The target is ferrous iron transport protein A from Eubacteriales.

Target sequence: MNFCSLDTVKIGKTSKIIDINCNQLIKRRLFDLGIIENSNITPVFRSPFKDPTAYLIRGTIIALRSEDTQKIIVTI

Starting nanobody, numbered sequentially along the chain: QVQLQESGGGLVQAGGSLRLSCAVSGIPVRLMSSYWYRQAPGKQRELVAIIKRTGTTIYADSAKGRFTISRDNTKNTVYLQMDNLKPEDTAVYYCNAINGDDQYWGQGTQVTVSS

The predicted pose of the binder on its target:
Amino acid sequence: MNFCSLDTVKIGKTSKIIDINCNQLIKRRLFDLGIIENSNITPVFRSPFKDPTAYLIRGTIIALRSEDTQKIIVTI
Amino acid sequence: QVQLQESGGGLVQAGGSLRLSCAVSGIPVRLMSSYWYRQAPGKQRELVAIIKRTGTTIYADSAKGRFTISRDNTKNTVYLQMDNLKPEDTAVYYCNAINGDDQYWGQGTQVTVSS
Repeated sequence: MNFCSLDTVKIGKTSKIIDINCNQLIKRRLFDLGIIENSNITPVFRSPFKDPTAYLIRGTIIALRSEDTQKIIVTI
Repeated sequence: QVQLQESGGGLVQAGGSLRLSCAVSGIPVRLMSSYWYRQAPGKQRELVAIIKRTGTTIYADSAKGRFTISRDNTKNTVYLQMDNLKPEDTAVYYCNAINGDDQYWGQGTQVTVSS
């Protein structure tokens, strides 16, 4: 079992959320979208400017910035 | 100012033990998730142990059964107890902590395990 921050996960690779340490506003937004510990999440597209990255989770696409995804630890 | 300062590294024979300390100033450790990473020469930095804000601990497979992460809220310090050390544990060990607004890193402490 290996861990990394979510921002380092390669496009197309699914990971599982272990720890979410974003600020309270982002954490609340993730929670309202059903994004919690043990959720699967997959980066599917990076912006041409490298930020934000589009993530697939629970059948939905959401954009997250690296400043937030650096604070989310996943297992791969 | 938040500062993380690692200590406790050094030279140890295989089979030995070391305890690393990460002294935190400027913010209570109870408000953060804390991590120990290590980086061996020529390798990518790897995460070896996690202590969540809640106190839950999680270990990489390379560390399970040998390493123990803990937190002392009174001393505002995070520890990594490393037992049954092996030459492949030789690396610079870094503590890392995250509190939602910011991420903090220590400067690292060298651990060298001789056979």

All structures and effects on binding described here are computed predictions, not measurements.

The first step tests Lys52Arg in the binder's CDR2, and in silico it looks like a downgrade. Lys52 forms a salt bridge with target Glu37, hydrogen-bonds to the backbone of target Ile18, and rests against target Ile18 and Asp19. With arginine, the binder cannot be placed reliably. Since the charge is unchanged, the site may depend on lysine's reach and compact tip. The starting design remains the current lead.

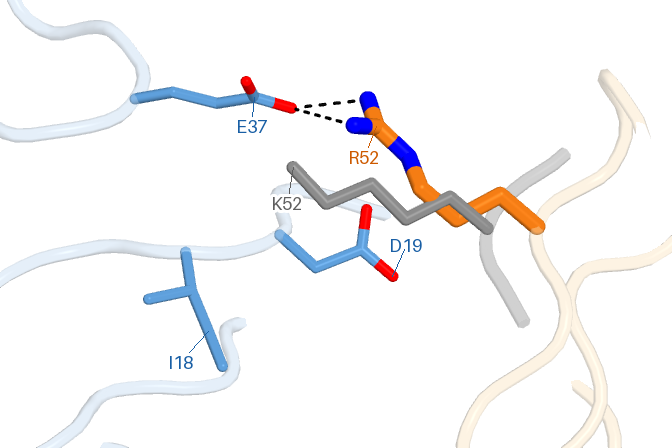
Lys52Arg, with the old side chain in gray, the new one in orange, and target Ile18, Asp19 and Glu37 in blue. Each close-up shows one of several predicted models, with close polar atoms joined by dashes; the discussion ignores those that don't recur across predictions.

With Gly100Asp in CDR3, predicted affinity probably rises above that of the current lead. Gly100 makes backbone hydrogen bonds to target Asn21, Asn23 and Lys71. Asp100 keeps only the Asn23 bond, but adds a hydrogen bond to Gln24 and a salt bridge to Lys27 on a target helix. Pairing an acid with that lysine plausibly outweighs the losses. The swap is carried forward.

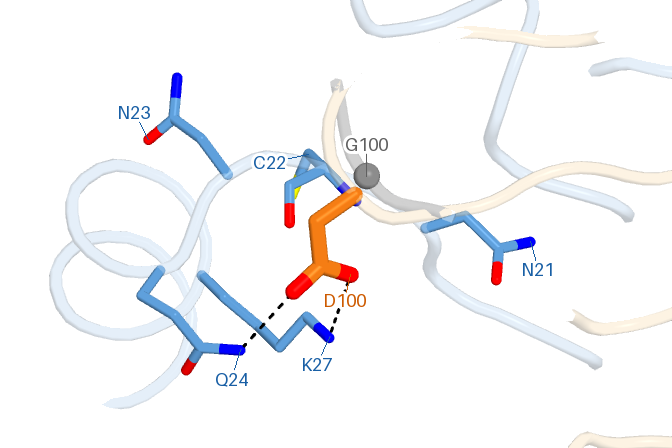
Gly100Asp beside target Asn21, Asn23, Gln24 and Lys27.

The Ile98Arg variant, also in CDR3, is expected to bind more weakly than the current lead. Ile98 lies against target Asn21 and Lys71, whereas arginine retains only Asn21. Backbone hydrogen bonds from binder Asp61 to target Met1 and from binder Asp101 to target Lys71 also disappear. A positive charge may be poorly tolerated so near that lysine.

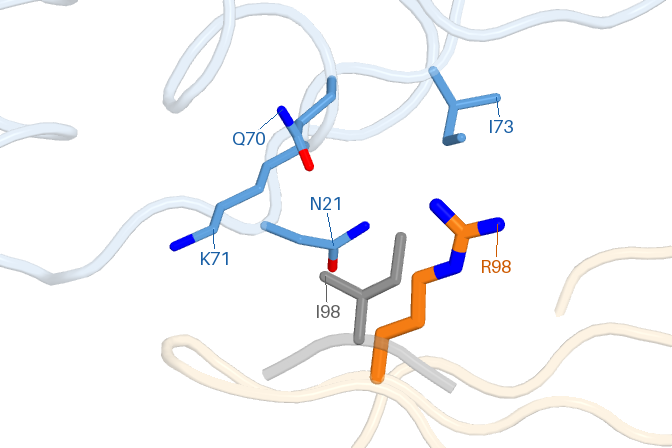
Ile98Arg with target Asn21, Gln70, Lys71 and Ile73.

Once Tyr59Gln in CDR2 and Asp101Gly in CDR3 are made, the binder is predicted to grip the target more tightly than the current lead does. Position 59 only grazes target Phe3 in either form. Gly101 keeps the backbone hydrogen bond to target Lys71 and adds one to the backbone of target Asn21, perhaps because glycine frees the loop to bend.

Elsewhere, binder Leu47 gains contact with target Ile73, and binder Asp100 settles against target Gln24 while losing its bond to target Asn23. Binder Lys52 loses its packing against target Ile18, and binder Arg53 its hydrogen bond to target Asn21. The step does not separate the effects of the two swaps, and both are kept.

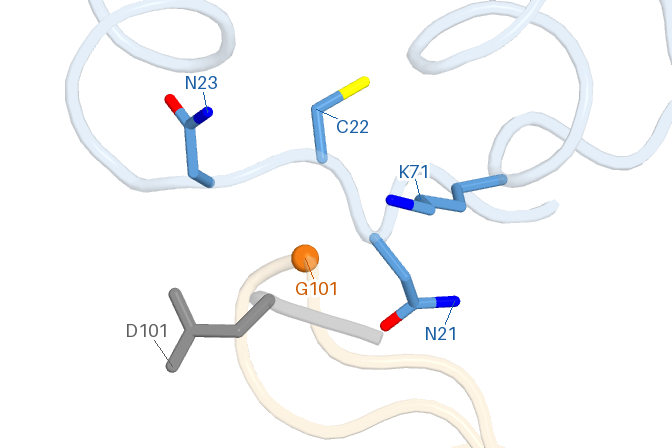
Asp101Gly with target Asn21, Cys22, Asn23 and Lys71.

Incorporating Ser33Tyr in CDR1 is predicted to reduce affinity sharply. Ser33 hydrogen-bonds to target Asp19, on a strand, and Asn21, in the adjoining loop. The tyrosine variant has no dependable modelled placement, so its contacts are unknown. Its ring may be too large for a site that suits a short hydroxyl side chain.

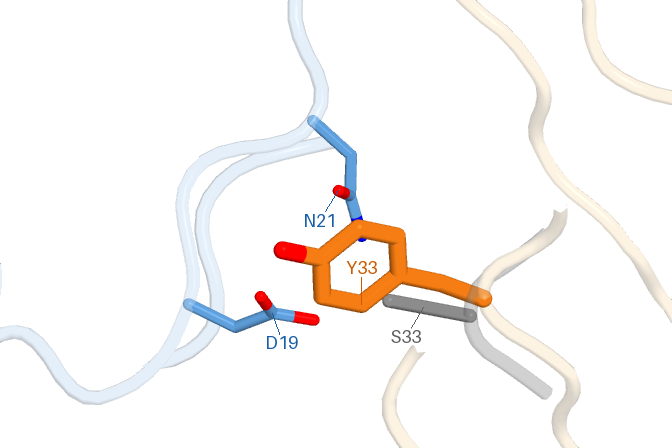
Ser33Tyr with target Asp19 and Asn21.

Ser33Leu yields a binder expected to grip the target far less firmly than the current lead. Again, the complex is too uncertain to interpret. Leucine adds bulk and has no hydroxyl to replace serine's bonds to target Asp19 and Asn21, and either difference could contribute.

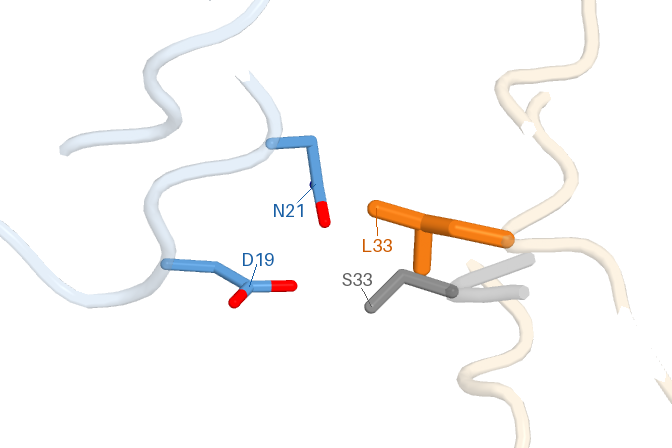
Ser33Leu with target Asp19 and Asn21.

Checked in silico, Gly101Glu looks like a downgrade. Glutamate keeps the backbone bond to target Lys71 but loses the one to target Asn21. Binder Lys52, Arg53 and Asp100 revert to the contacts they had when position 101 was aspartate. This suggests that glycine supports a more favorable loop arrangement than an acidic side chain does, and Gly101 stays.

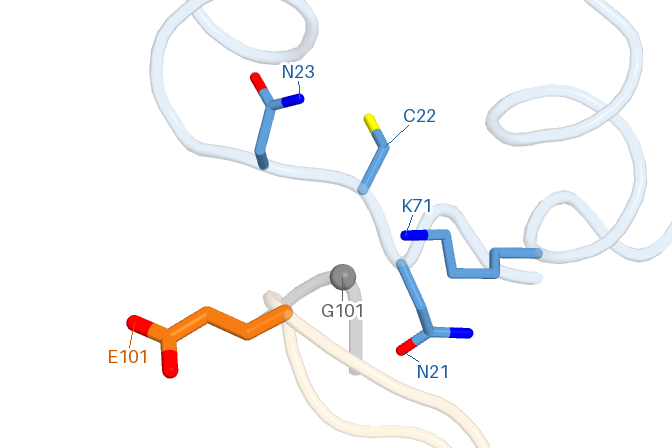
Gly101Glu beside target Asn21, Cys22, Asn23 and Lys71.

The Ser33Pro variant's modelled affinity probably sinks far below that of the current lead. Proline cannot donate a hydrogen bond and only brushes target Asp19 and Asn21. Binder Asp100 also loses its hold on target Gln24, suggesting that the disturbance extends to CDR3.

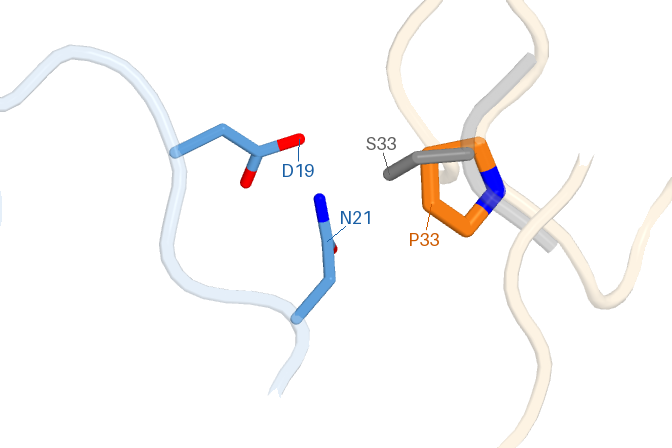
Ser33Pro with target Asp19 and Asn21.

The Ile50Tyr variant, in CDR2, is expected to show much weaker binding than the current lead. Ile50 makes a nonpolar contact with Phe3 on a target strand, whereas tyrosine lies against target Ile18, Asp19 and Ile73. Binder Ser33 and Tyr35 both lose their hydrogen bonds to target Asp19, and binder Asp100 loses its bond to target Gln24. The larger ring appears to intrude on the polar network.

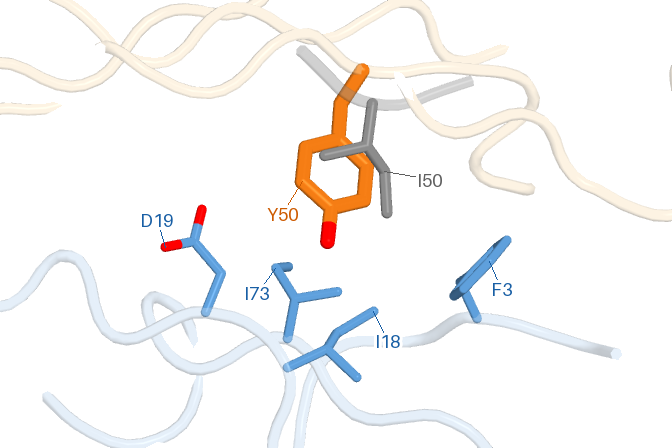
Ile50Tyr among target Phe3, Ile18, Asp19 and Ile73.

Once Lys52Val is made, the binder is predicted to hold the target far more loosely than the current lead does. No reliable bound arrangement emerges. Short, uncharged valine could reproduce neither lysine's salt bridge to target Glu37 nor its hydrogen bond to the target Ile18 backbone, which is a likely reason.

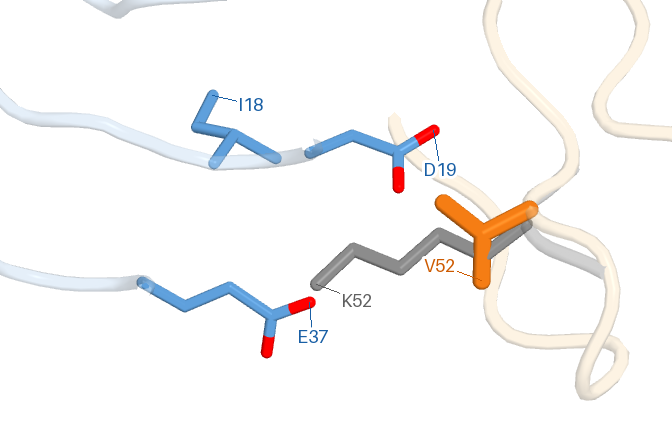
Lys52Val with target Ile18, Asp19 and Glu37.

Incorporating Ile58Leu in CDR2 is predicted to boost affinity. Both isomers sit against target Phe3, and the only contact change is that binder Lys52 regains its packing against target Ile18. Leucine's branching may fit the aromatic ring better, although the contacts do not establish this. The swap joins the current lead.

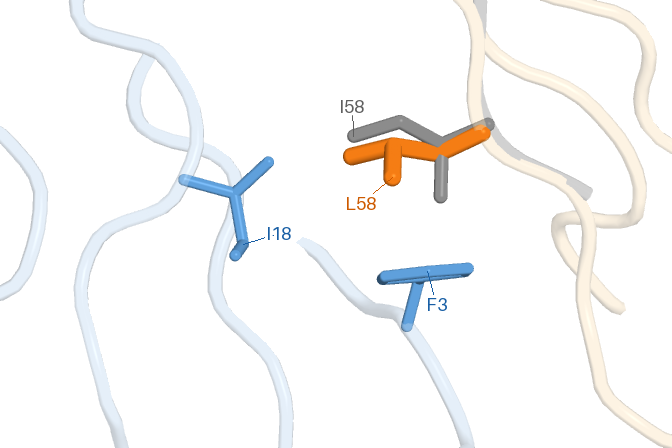
Ile58Leu beside target Phe3 and Ile18.

Pairing Ser33Leu with Tyr35Ile in CDR1 yields a binder expected to grip much less firmly than the current lead. Both original residues hydrogen-bond to target Asp19 and Asn21. Leu33 merely rests against Asn21, and Ile35 keeps only tyrosine's contact with target Ile73. Binder Ala60 also leaves target Phe3, while binder Asp100 loses its packing against target Gln24 and its salt bridge to target Lys27. Nonpolar contact seems a poor substitute for the hydroxyl bonds.

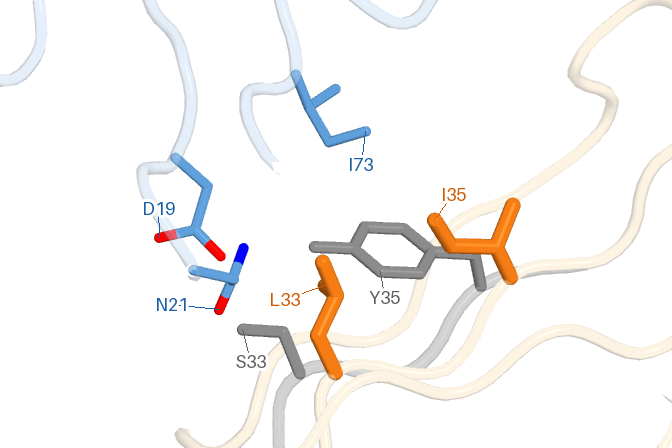
Ser33Leu and Tyr35Ile with target Asp19, Asn21 and Ile73.

The next step combines Tyr35Phe and Asp100Tyr, which in silico looks like a downgrade. Phe35 preserves the ring contact with target Ile73 but lacks the hydroxyl that bonds to target Asp19 and Asn21. Tyr100 still leans on target Gln24, without the hydrogen bond to it or the salt bridge to target Lys27. Each swap removes polar interactions, so either or both could be responsible.

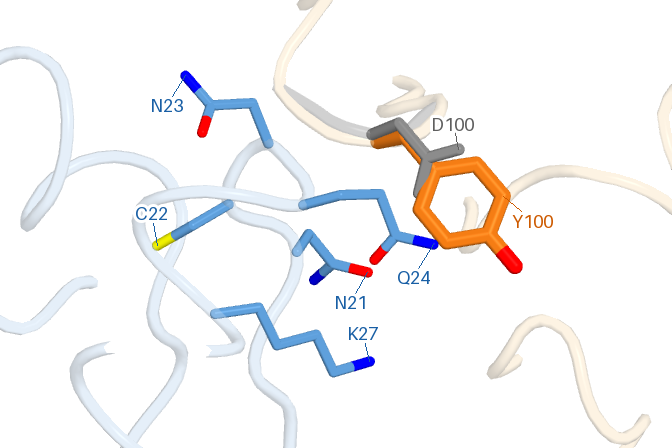
Asp100Tyr beside target Asn21, Asn23, Gln24 and Lys27.

The Leu58Glu variant's computed affinity probably falls below that of the current lead. Glutamate touches target Phe3 as leucine does, so the contacts do not explain the drop. One possibility is the cost of partly shielding a charge from water against a nonpolar ring.

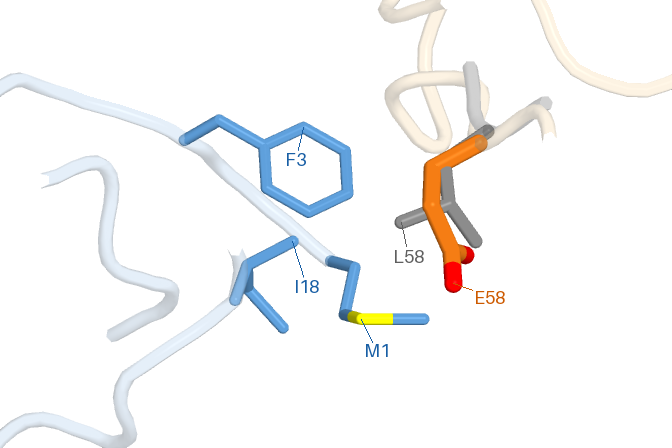
Leu58Glu with target Met1, Phe3 and Ile18.

The variant carrying Tyr35Trp and Ile98Leu is predicted to bind far more weakly than the current lead. Trp35 lies against target Lys71 and Ile73 but forfeits the bonds to target Asp19 and Asn21, while Leu98 keeps isoleucine's partners. Target Ile18 now packs with binder Leu58 in place of Lys52. Binder Asp100 gains a bond to the backbone of target Gln24 but loses its packing there and its salt bridge to target Lys27. The contacts point toward tryptophan as the cause, though neither swap is tested alone.

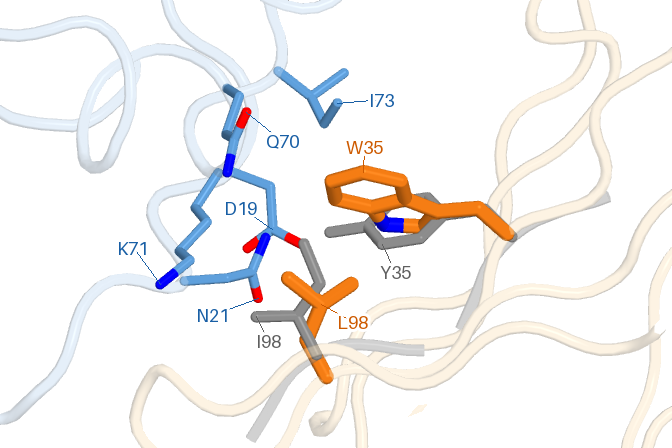
Tyr35Trp and Ile98Leu among target Asp19, Asn21, Gln70, Lys71 and Ile73.

Once Ser33Tyr and Lys52Tyr are made, the modelled grip is much looser than the current lead's. Tyr33 touches target Asn21 without serine's hydrogen bonds. Tyr52 bonds to target Asp19 but gives up target Ile18 and Glu37. Binder Tyr35 loses its bond to Asp19, and binder Asp100 disengages from target Gln24. New contacts from binder Leu47 to target Cys4 and from binder Gln103 to target Gln70 apparently do not compensate.

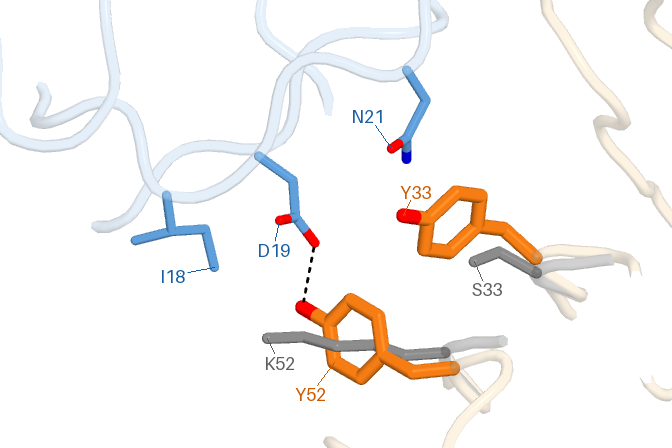
Lys52Tyr and Ser33Tyr, with the old binder laid onto the new pose, near target Ile18, Asp19 and Asn21.

Incorporating Ser33Pro, now in the lead that carries Leu58, is predicted to reduce affinity greatly. This time proline sits against target Asn21, but serine's hydrogen bonds are still missing. Binder Asp100 trades its interactions with target Gln24 and Lys27 for a bond to the Gln24 backbone. Every replacement tried at position 33 removes the short hydroxyl side chain, the simplest explanation for their shared outcome.

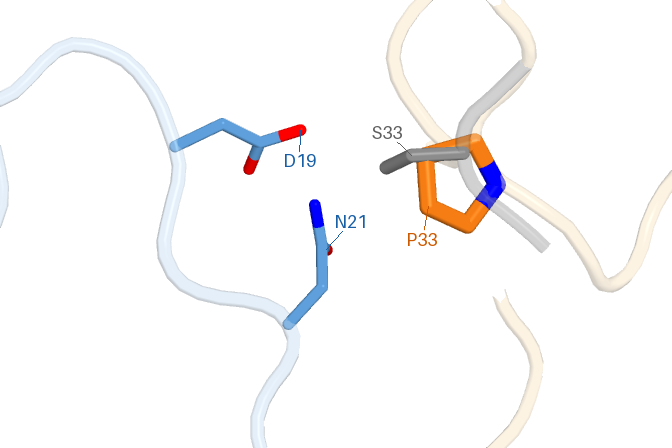
Ser33Pro beside target Asp19 and Asn21.

Lys52Asn yields a binder expected to grip far less firmly than the current lead. Asparagine hardly reaches target Asp19 and loses target Ile18 and Glu37 altogether. Binder Asp100 again exchanges its helix contacts for a bond to the target Gln24 backbone. Position 52 seems to need both length and positive charge, consistent with the smaller penalty for arginine.

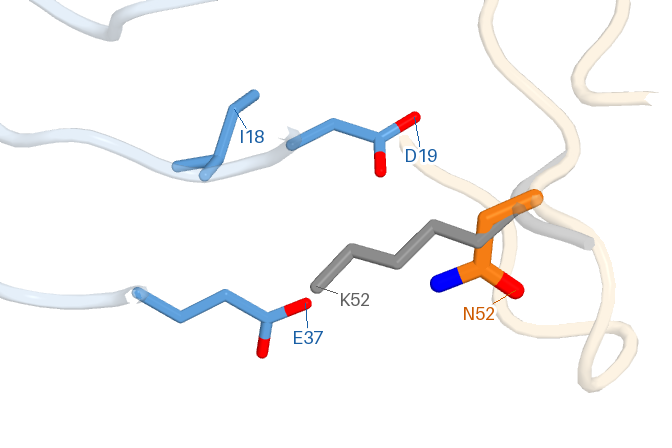
Lys52Asn with target Ile18, Asp19 and Glu37.

The best design overall carries Ile58Leu, Tyr59Gln, Gly100Asp and Asp101Gly, and is predicted to bind far better than the starting nanobody, with a confidently modelled interface.

Final sequence: QVQLQESGGGLVQAGGSLRLSCAVSGIPVRLMSSYWYRQAPGKQRELVAIIKRTGTTLQADSAKGRFTISRDNTKNTVYLQMDNLKPEDTAVYYCNAINDGDQYWGQGTQVTVSS

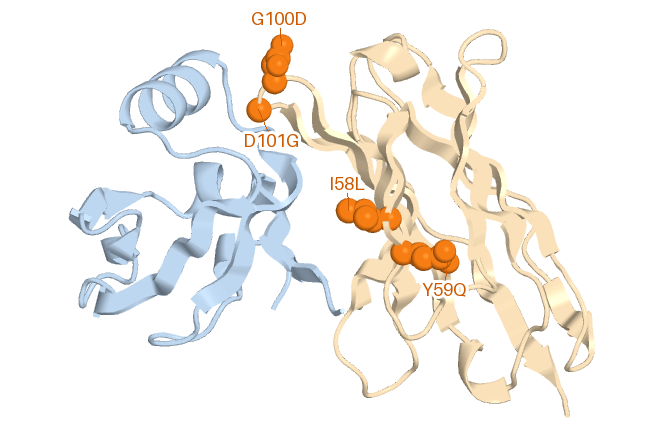
The final complex, with the target in pale blue, the binder in pale orange, and side chains that differ from the start as orange spheres.

The predictions favor a binder that meets target Asp19 and Asn21 with the hydroxyls of Ser33 and Tyr35. They also favor complementary charges, with binder Lys52 reaching target Glu37 and the Ile18 backbone, and binder Asp100 engaging target Lys27 and Gln24. Target Phe3 is best served by the aliphatic side chains of binder Leu47, Ile50, Leu58 and Ala60, with binder Asp61 holding target Met1 nearby. In CDR3, nonpolar Ile98 and flexible Gly101 suit target Asn21 and Lys71.

On the binder, the predictions argue most strongly against replacing Ser33, removing the charge at position 52, or enlarging Ile50 to tyrosine. They also disfavor arginine at 52 or 98 and glutamate at 58 or 101. Tyr35 appears worth keeping, although its replacements are tested only alongside other swaps.